User: How can a binder grip a site where charged side chains surround a few aromatic and aliphatic ones? My target is the cation transport regulator ChaB, and my binder is a nanobody.

Target: MPYKSRSALPEAVKSHLPKHAQDIYLAAFNHAWEEYKNPEDRRGDESREEVAHKVAWAAVKQKYQKSGDDWVEK

Starting nanobody: DVQLVESGGGLVQPGGSLRLSCAASGRTSSSTIYGWFRQAPGKAREFVVAIDGDGSTSDAVSLEGRFTISRDNAKNTVYLQINSLRPEDTAVYYCASRFSGPLSSRYTEKDFDYWGQGTLVTVSS

Reply: It has to cover the nonpolar surface while leaving polar groups with partners or access to water. In the starting model, CDR3 sets Pro102 among ChaB's Val13, His16, Leu17, Trp57 and Trp71. Binder Phe99 lies against the helix bearing target Glu49, Glu50 and His53, and binder Ser105 hydrogen-bonds to target Asp69, in a loop. Numbering is sequential along each chain and follows no antibody scheme.

All structures and outcomes here are computed, not measured. Each variant is compared with the parent sequence, the best design up to that point.

User: Would Phe99Trp/Ser104Val/Arg106Ser be a step backward?

Reply: Yes, predicted binding worsens. The replacements alter contacts with the target's Glu49 to His53 stretch, His16 and Asp69, respectively. The variant cannot be placed reliably, and no single replacement can be blamed.

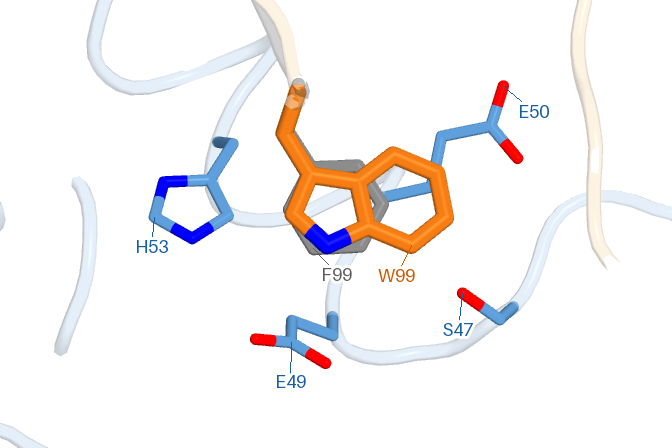
Phe99Trp is shown with the old side chain gray, the new one orange, and target Ser47, Glu49, Glu50 and His53 blue. The close-ups each come from a single predicted structure, whose polar contacts are dashed; the text counts only contacts that most of the models share.

User: Does Arg106Ser alone reduce binding?

Reply: Yes, the predicted reduction is large. Binder Arg106 rests against target Asp69, and with serine no dependable complex emerges. This sequence seems to rely on the arginine, though that contact hardly explains so large a loss.

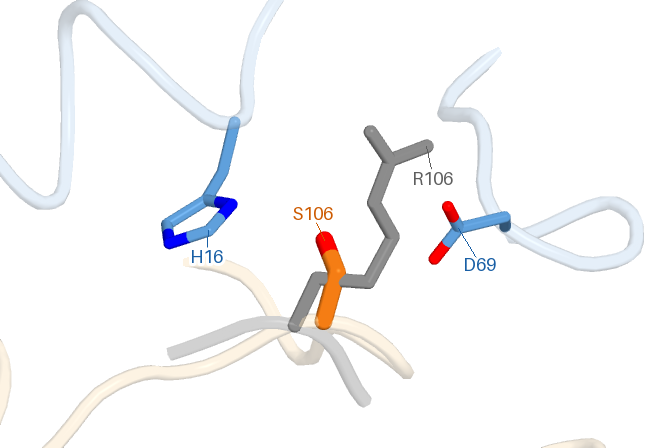
Arg106Ser is shown beside target His16 and Asp69.

User: Any binding penalty from Arg98Met?

Reply: None; the prediction is a bonus. Arginine only grazes target Ala12, whereas methionine settles against it, plausibly because a flexible, uncharged chain suits that methyl group. Hydrogen bonds also appear from binder Thr28, Ser100 and Ser105 to target Glu50, His53 and Asp69, respectively. Met98 enters the parent sequence.

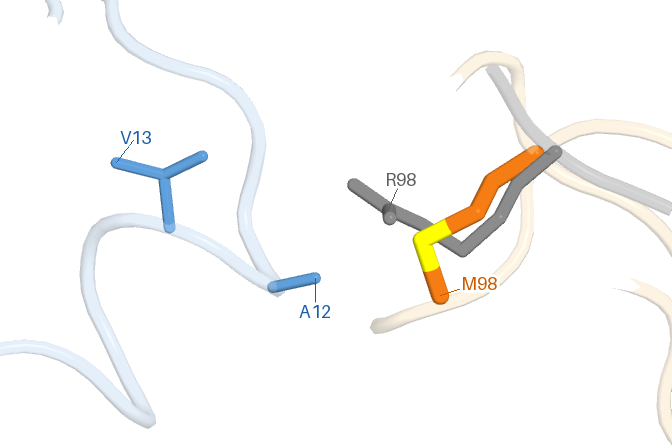
Arg98Met is shown beside target Ala12 and Val13.

User: Should Ser104Asn/Asp113Ala be considered a gain-of-binding variant?

Reply: No, modelled binding is about the same. Asn104 keeps serine's hydrogen bond to target His16 and adds one to the Asp69 backbone, while binder position 113 has no lasting contact either way. An extra hydrogen bond need not bring a gain, and the parent sequence stays.

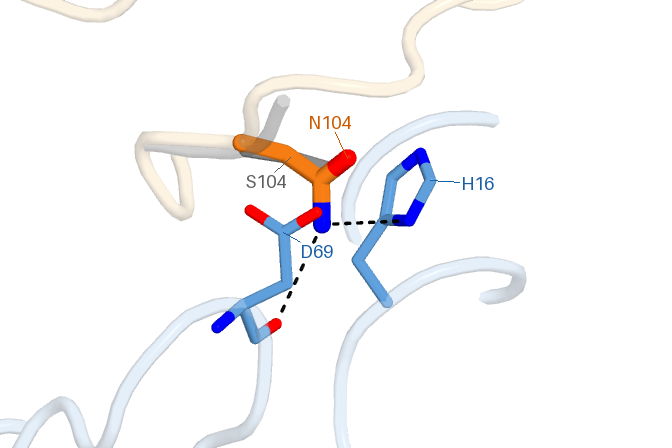
Ser104Asn is shown with target His16 and Asp69.

User: I need a binder at least as good as the parent sequence. Does Arg27Tyr/Ser105Asp clear that bar?

Reply: No, it is predicted to fall short. Position 27 trades target Ser47 for Glu46 while staying against Glu50, and binder Thr28 loses its bond to Glu50. Asp105 keeps the backbone bond to target Asp69 but exchanges a hydrogen-bonding hydroxyl for a like charge, so repulsion may contribute.

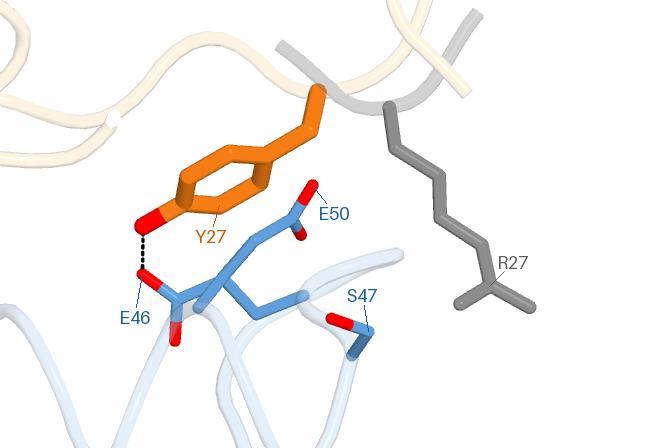
Arg27Tyr is shown with target Glu46, Ser47 and Glu50.

User: Would Ser100Tyr/Ser104Pro set this binder back?

Reply: Yes, predicted binding worsens sharply, leaving no trustworthy pose. In the parent sequence, Ser100 bonds to the target's His53 backbone beside Trp57, and Ser104 bonds to target His16. Tyrosine may crowd the first spot, or proline may distort the loop at the second.

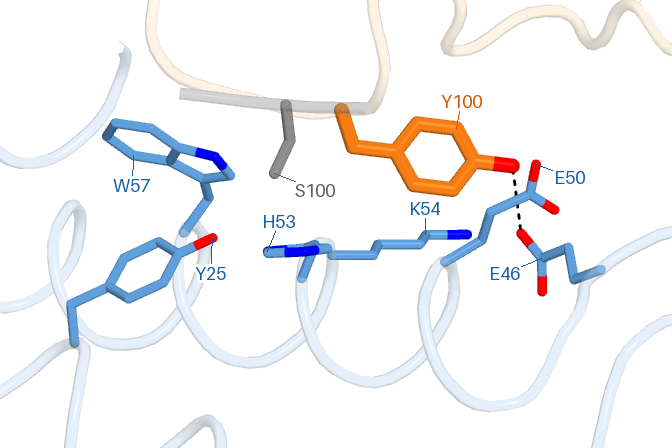
Ser100Tyr is shown among target Tyr25, His53, Lys54 and Trp57.

User: Does Ser29Gly/Ser105Phe reduce binding?

Reply: Yes, in the prediction it does. Position 29 only skims the target before and after. Phe105 lies against target Gly68 and Asp69 and keeps the backbone bond, but it lacks a hydroxyl for Asp69, a possible cause of the loss.

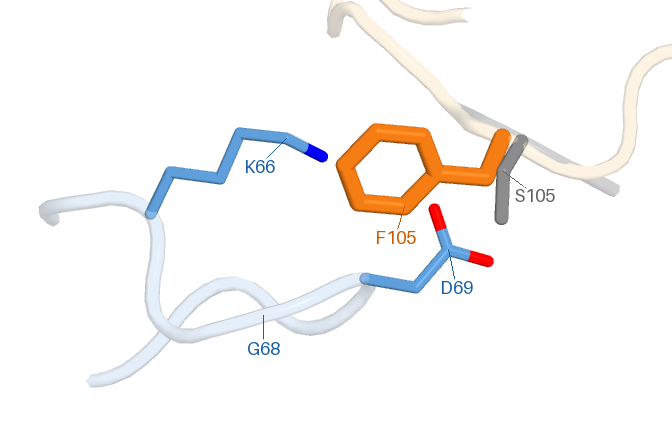
Ser105Phe is shown with target Lys66, Gly68 and Asp69.

User: Any penalty from Phe99Trp/Ser104Val?

Reply: None; computed binding improves, and both join the parent sequence. Trp99 covers target Glu49, Glu50 and His53, as phenylalanine does. Val104 gives up the hydrogen bond to target His16 but stays against it, suggesting that nonpolar contact suffices. Binder Ser29 now meets target Glu50, while Thr28 loses its bond there. Unlike the earlier variant containing this pair, this one has Met98 and retains Arg106.

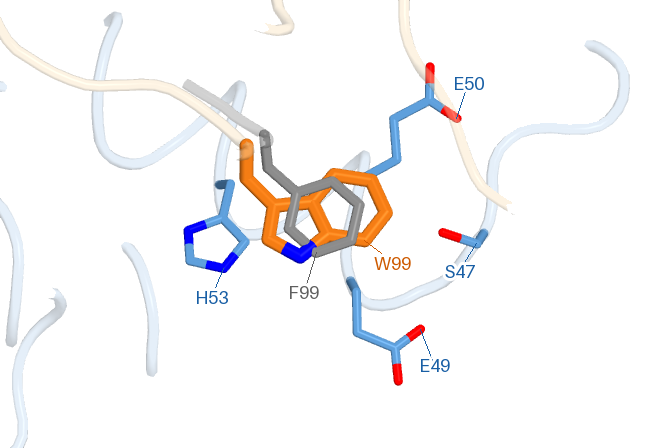
Phe99Trp is shown with target Ser47, Glu49, Glu50 and His53.

User: Does Ser100Met/Arg106Ser count as a gain-of-binding variant?

Reply: No, it loses predicted binding. Met100 touches target His53, Lys54 and Trp57 but forfeits serine's hydrogen bonds to Tyr25 and the His53 backbone. Ser106 bonds to target Asp69, which arginine now scarcely reaches, and binder Leu103 gains a backbone bond to target Lys66. That makes Met100 the likelier cause, though it is not isolated.

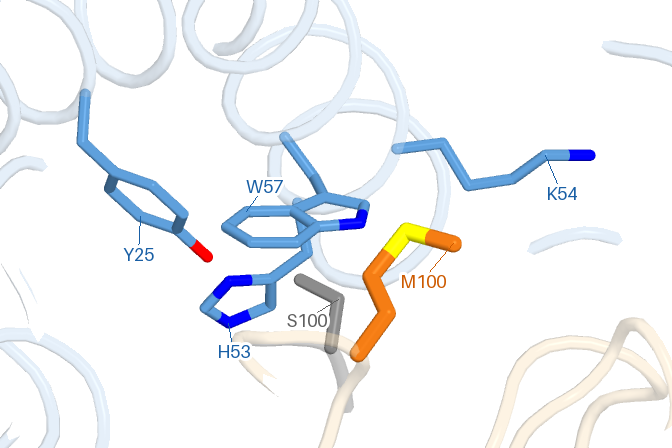
Ser100Met is shown with target Tyr25, His53, Lys54 and Trp57.

User: Is Thr32Ala/Ser58Ala/Arg106Ser at least as good as the parent sequence?

Reply: Yes, it is predicted to surpass it, and all three are carried forward. Positions 32 and 58 have no stable target contact before or after. Ser106 replaces arginine's glancing contact with backbone and side-chain bonds to target Asp69, and binder Asp111 no longer sits near the like charge of target Glu11. The credit cannot be divided, but a replacement that harms the starting sequence can belong to an improvement in another context.

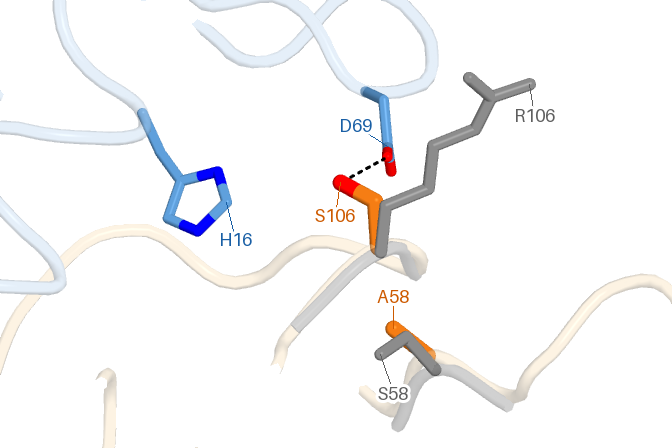
Arg106Ser and Ser58Ala are shown with target His16 and Asp69.

User: Would Thr28Gly/Tyr107His be a step backward?

Reply: No, a predicted step forward, and both are kept. Position 28 still only brushes the target, and His107 touches target His16 less than tyrosine does. Binder Ser100 now bonds to target Tyr25 through its backbone, losing its side-chain bonds, and binder Arg27 loses a salt bridge to target Glu49. These contacts do not explain the gain.

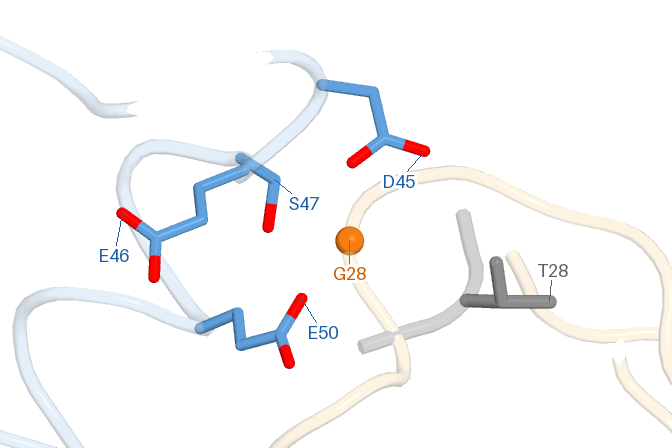
Thr28Gly is shown near target Asp45, Glu46, Ser47 and Glu50, with the old binder laid onto the new pose.

User: Does Arg27Pro/Gly28Asp reduce binding?

Reply: Yes, modelled binding drops. Pro27 removes a positive charge near target Arg42 and rests against Ser47. However, Asp28 puts a carboxylate at the fringe of target Asp45, Glu46 and Glu50, where glycine has no charge. Repulsion or a stiffer CDR1 could be responsible.

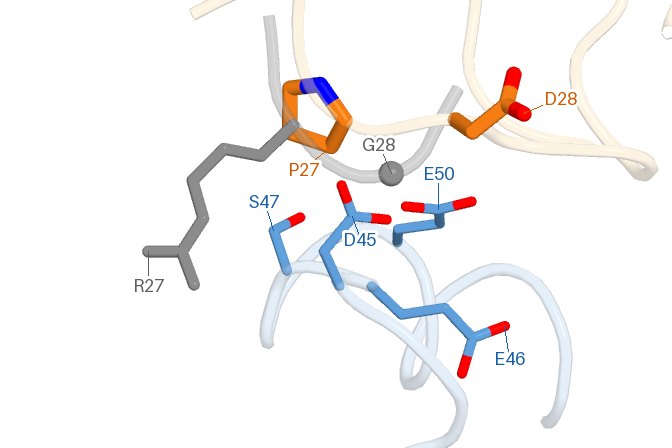
Gly28Asp and Arg27Pro are shown with target Asp45, Glu46, Ser47 and Glu50.

User: Any penalty from Ser100Arg/Gly101Leu/Lys110Leu?

Reply: Yes, a heavy predicted penalty, with no credible placement. Binder Ser100 and Gly101 lie beside target Trp57, while Lys110 hardly reaches target Glu11. Larger side chains may not fit so close to the tryptophan, though the effects cannot be separated.

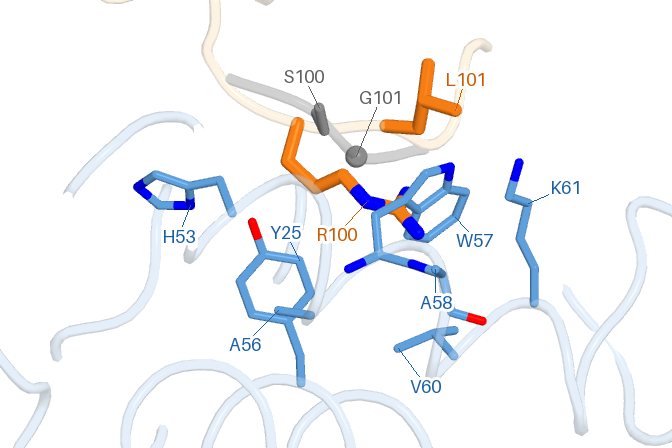
Ser100Arg and Gly101Leu are laid onto the earlier design's pose, near target Tyr25, His53, Trp57 and Val60.

User: Should Pro102Ile/Ser105Gly be considered a gain?

Reply: No, it loses a great deal of predicted binding, and its pose is uncertain. Pro102 nestles among target Ala12, Val13, His16, Leu17, Trp57 and Trp71, and isoleucine may reproduce neither its compact shape nor its backbone bend. Gly105 also removes a hydroxyl that bonds to target Asp69.

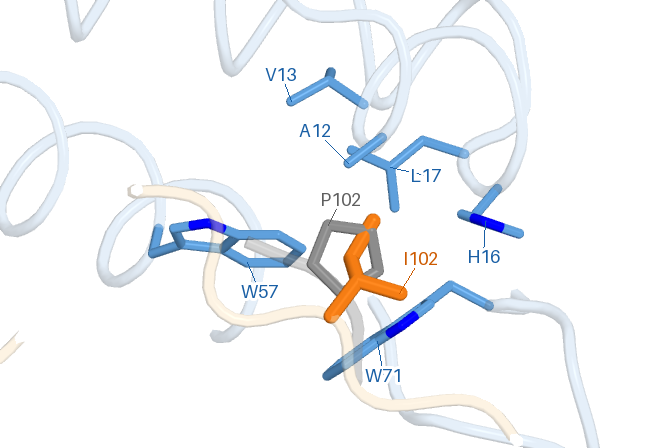
Pro102Ile is shown among target Ala12, Val13, His16, Leu17, Trp57 and Trp71.

User: Does Met98Phe at least match the parent sequence?

Reply: No, its expected binding falls short. Both side chains contact target Ala12, while binder Ser100 swaps its backbone bond to target Tyr25 for side-chain bonds to Tyr25 and His53. Perhaps the rigid ring fits less easily than methionine and nudges the loop.

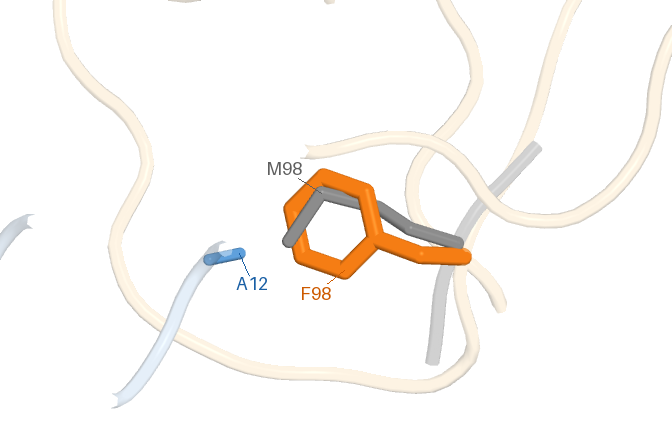
Met98Phe is shown beside target Ala12.

User: Would Ser29Ala/Ser31Phe/Ser105Asn be a step backward?

Reply: Yes, a large one in the prediction. Ala29 loses a faint contact with target Glu50. Phe31 touches Glu50 but gives up serine's hydrogen bonds to it and the contact with target Lys54. Asn105 retains only the backbone bond to target Asp69. Losing serine partners for both carboxylates plausibly explains the drop.

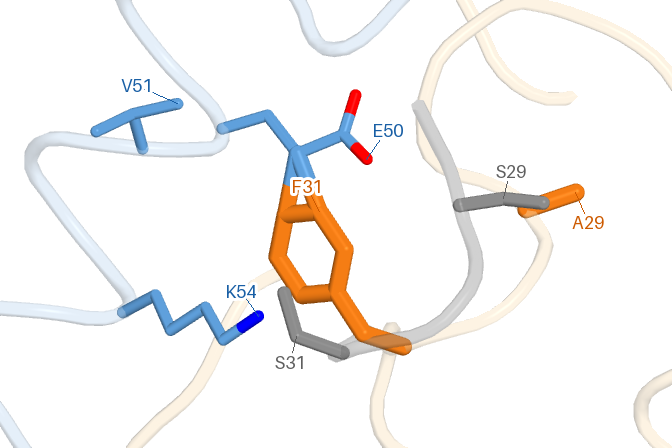
Ser31Phe and Ser29Ala are shown with target Glu50, Val51 and Lys54.

User: Does Trp99Phe reduce binding?

Reply: No, predicted binding holds, and the parent sequence keeps tryptophan. Either ring covers target Glu49, Glu50 and His53. This hints that Val104 matters more in the Phe99Trp/Ser104Val gain, although the surrounding sequence differs.

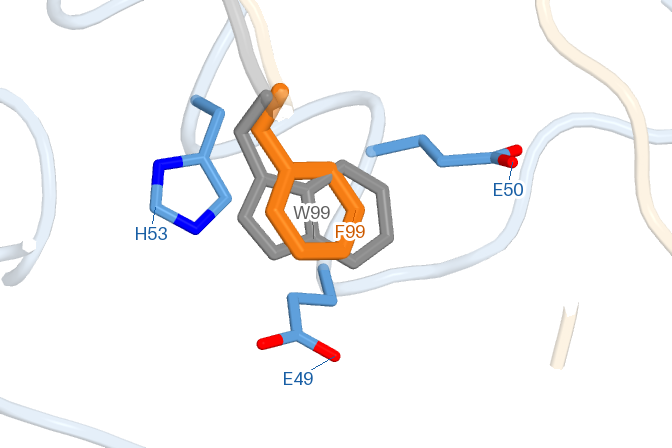
Trp99Phe is shown with target Glu49, Glu50 and His53.

User: Which design comes out best overall?

Reply: The one carrying Thr28Gly/Thr32Ala/Ser58Ala/Arg98Met/Phe99Trp/Ser104Val/Arg106Ser/Tyr107His. Its predicted binding is far better than the starting nanobody's, and its interface is modelled with confidence.

Final nanobody: DVQLVESGGGLVQPGGSLRLSCAASGRGSSSAIYGWFRQAPGKAREFVVAIDGDGSTADAVSLEGRFTISRDNAKNTVYLQINSLRPEDTAVYYCASMWSGPLVSSHTEKDFDYWGQGTLVTVSS

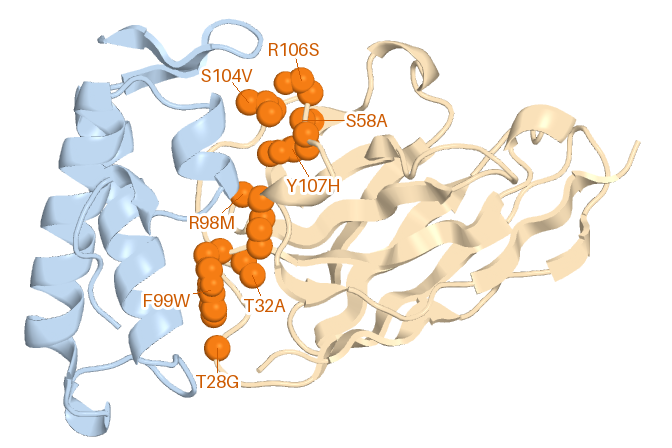
The final complex is shown with the target pale blue, the binder pale orange, and side chains that differ from the start as orange spheres.

User: So what does ChaB want from a binder?

Reply: The predictions favor a CDR3 that seats Pro102 in the nonpolar patch around target Trp57 and Trp71, preceded by small Ser100 and Gly101. They favor flexible, nonpolar Met98 against target Ala12, and accept either tryptophan or phenylalanine at 99. Target His16 can take nonpolar Val104 alongside a hydrogen bond from binder Asp111.

Around that core, they favor small hydrogen-bond donors facing carboxylates: binder Ser31 for target Glu50, and Ser105 for target Asp69. Binder Ser106 also serves Asp69, but its value depends on the rest of the sequence. The salt bridge from binder Asp54 to target Lys61 persists, though no variant tests it.

The predictions disfavor arginine or phenylalanine at 98. With less certainty, because these replacements come in groups, they also argue against bulk at 31, 100 or 101, against replacing Pro102 or Ser105, and against acidic side chains at 28 or 105, beside the target's own negative charges.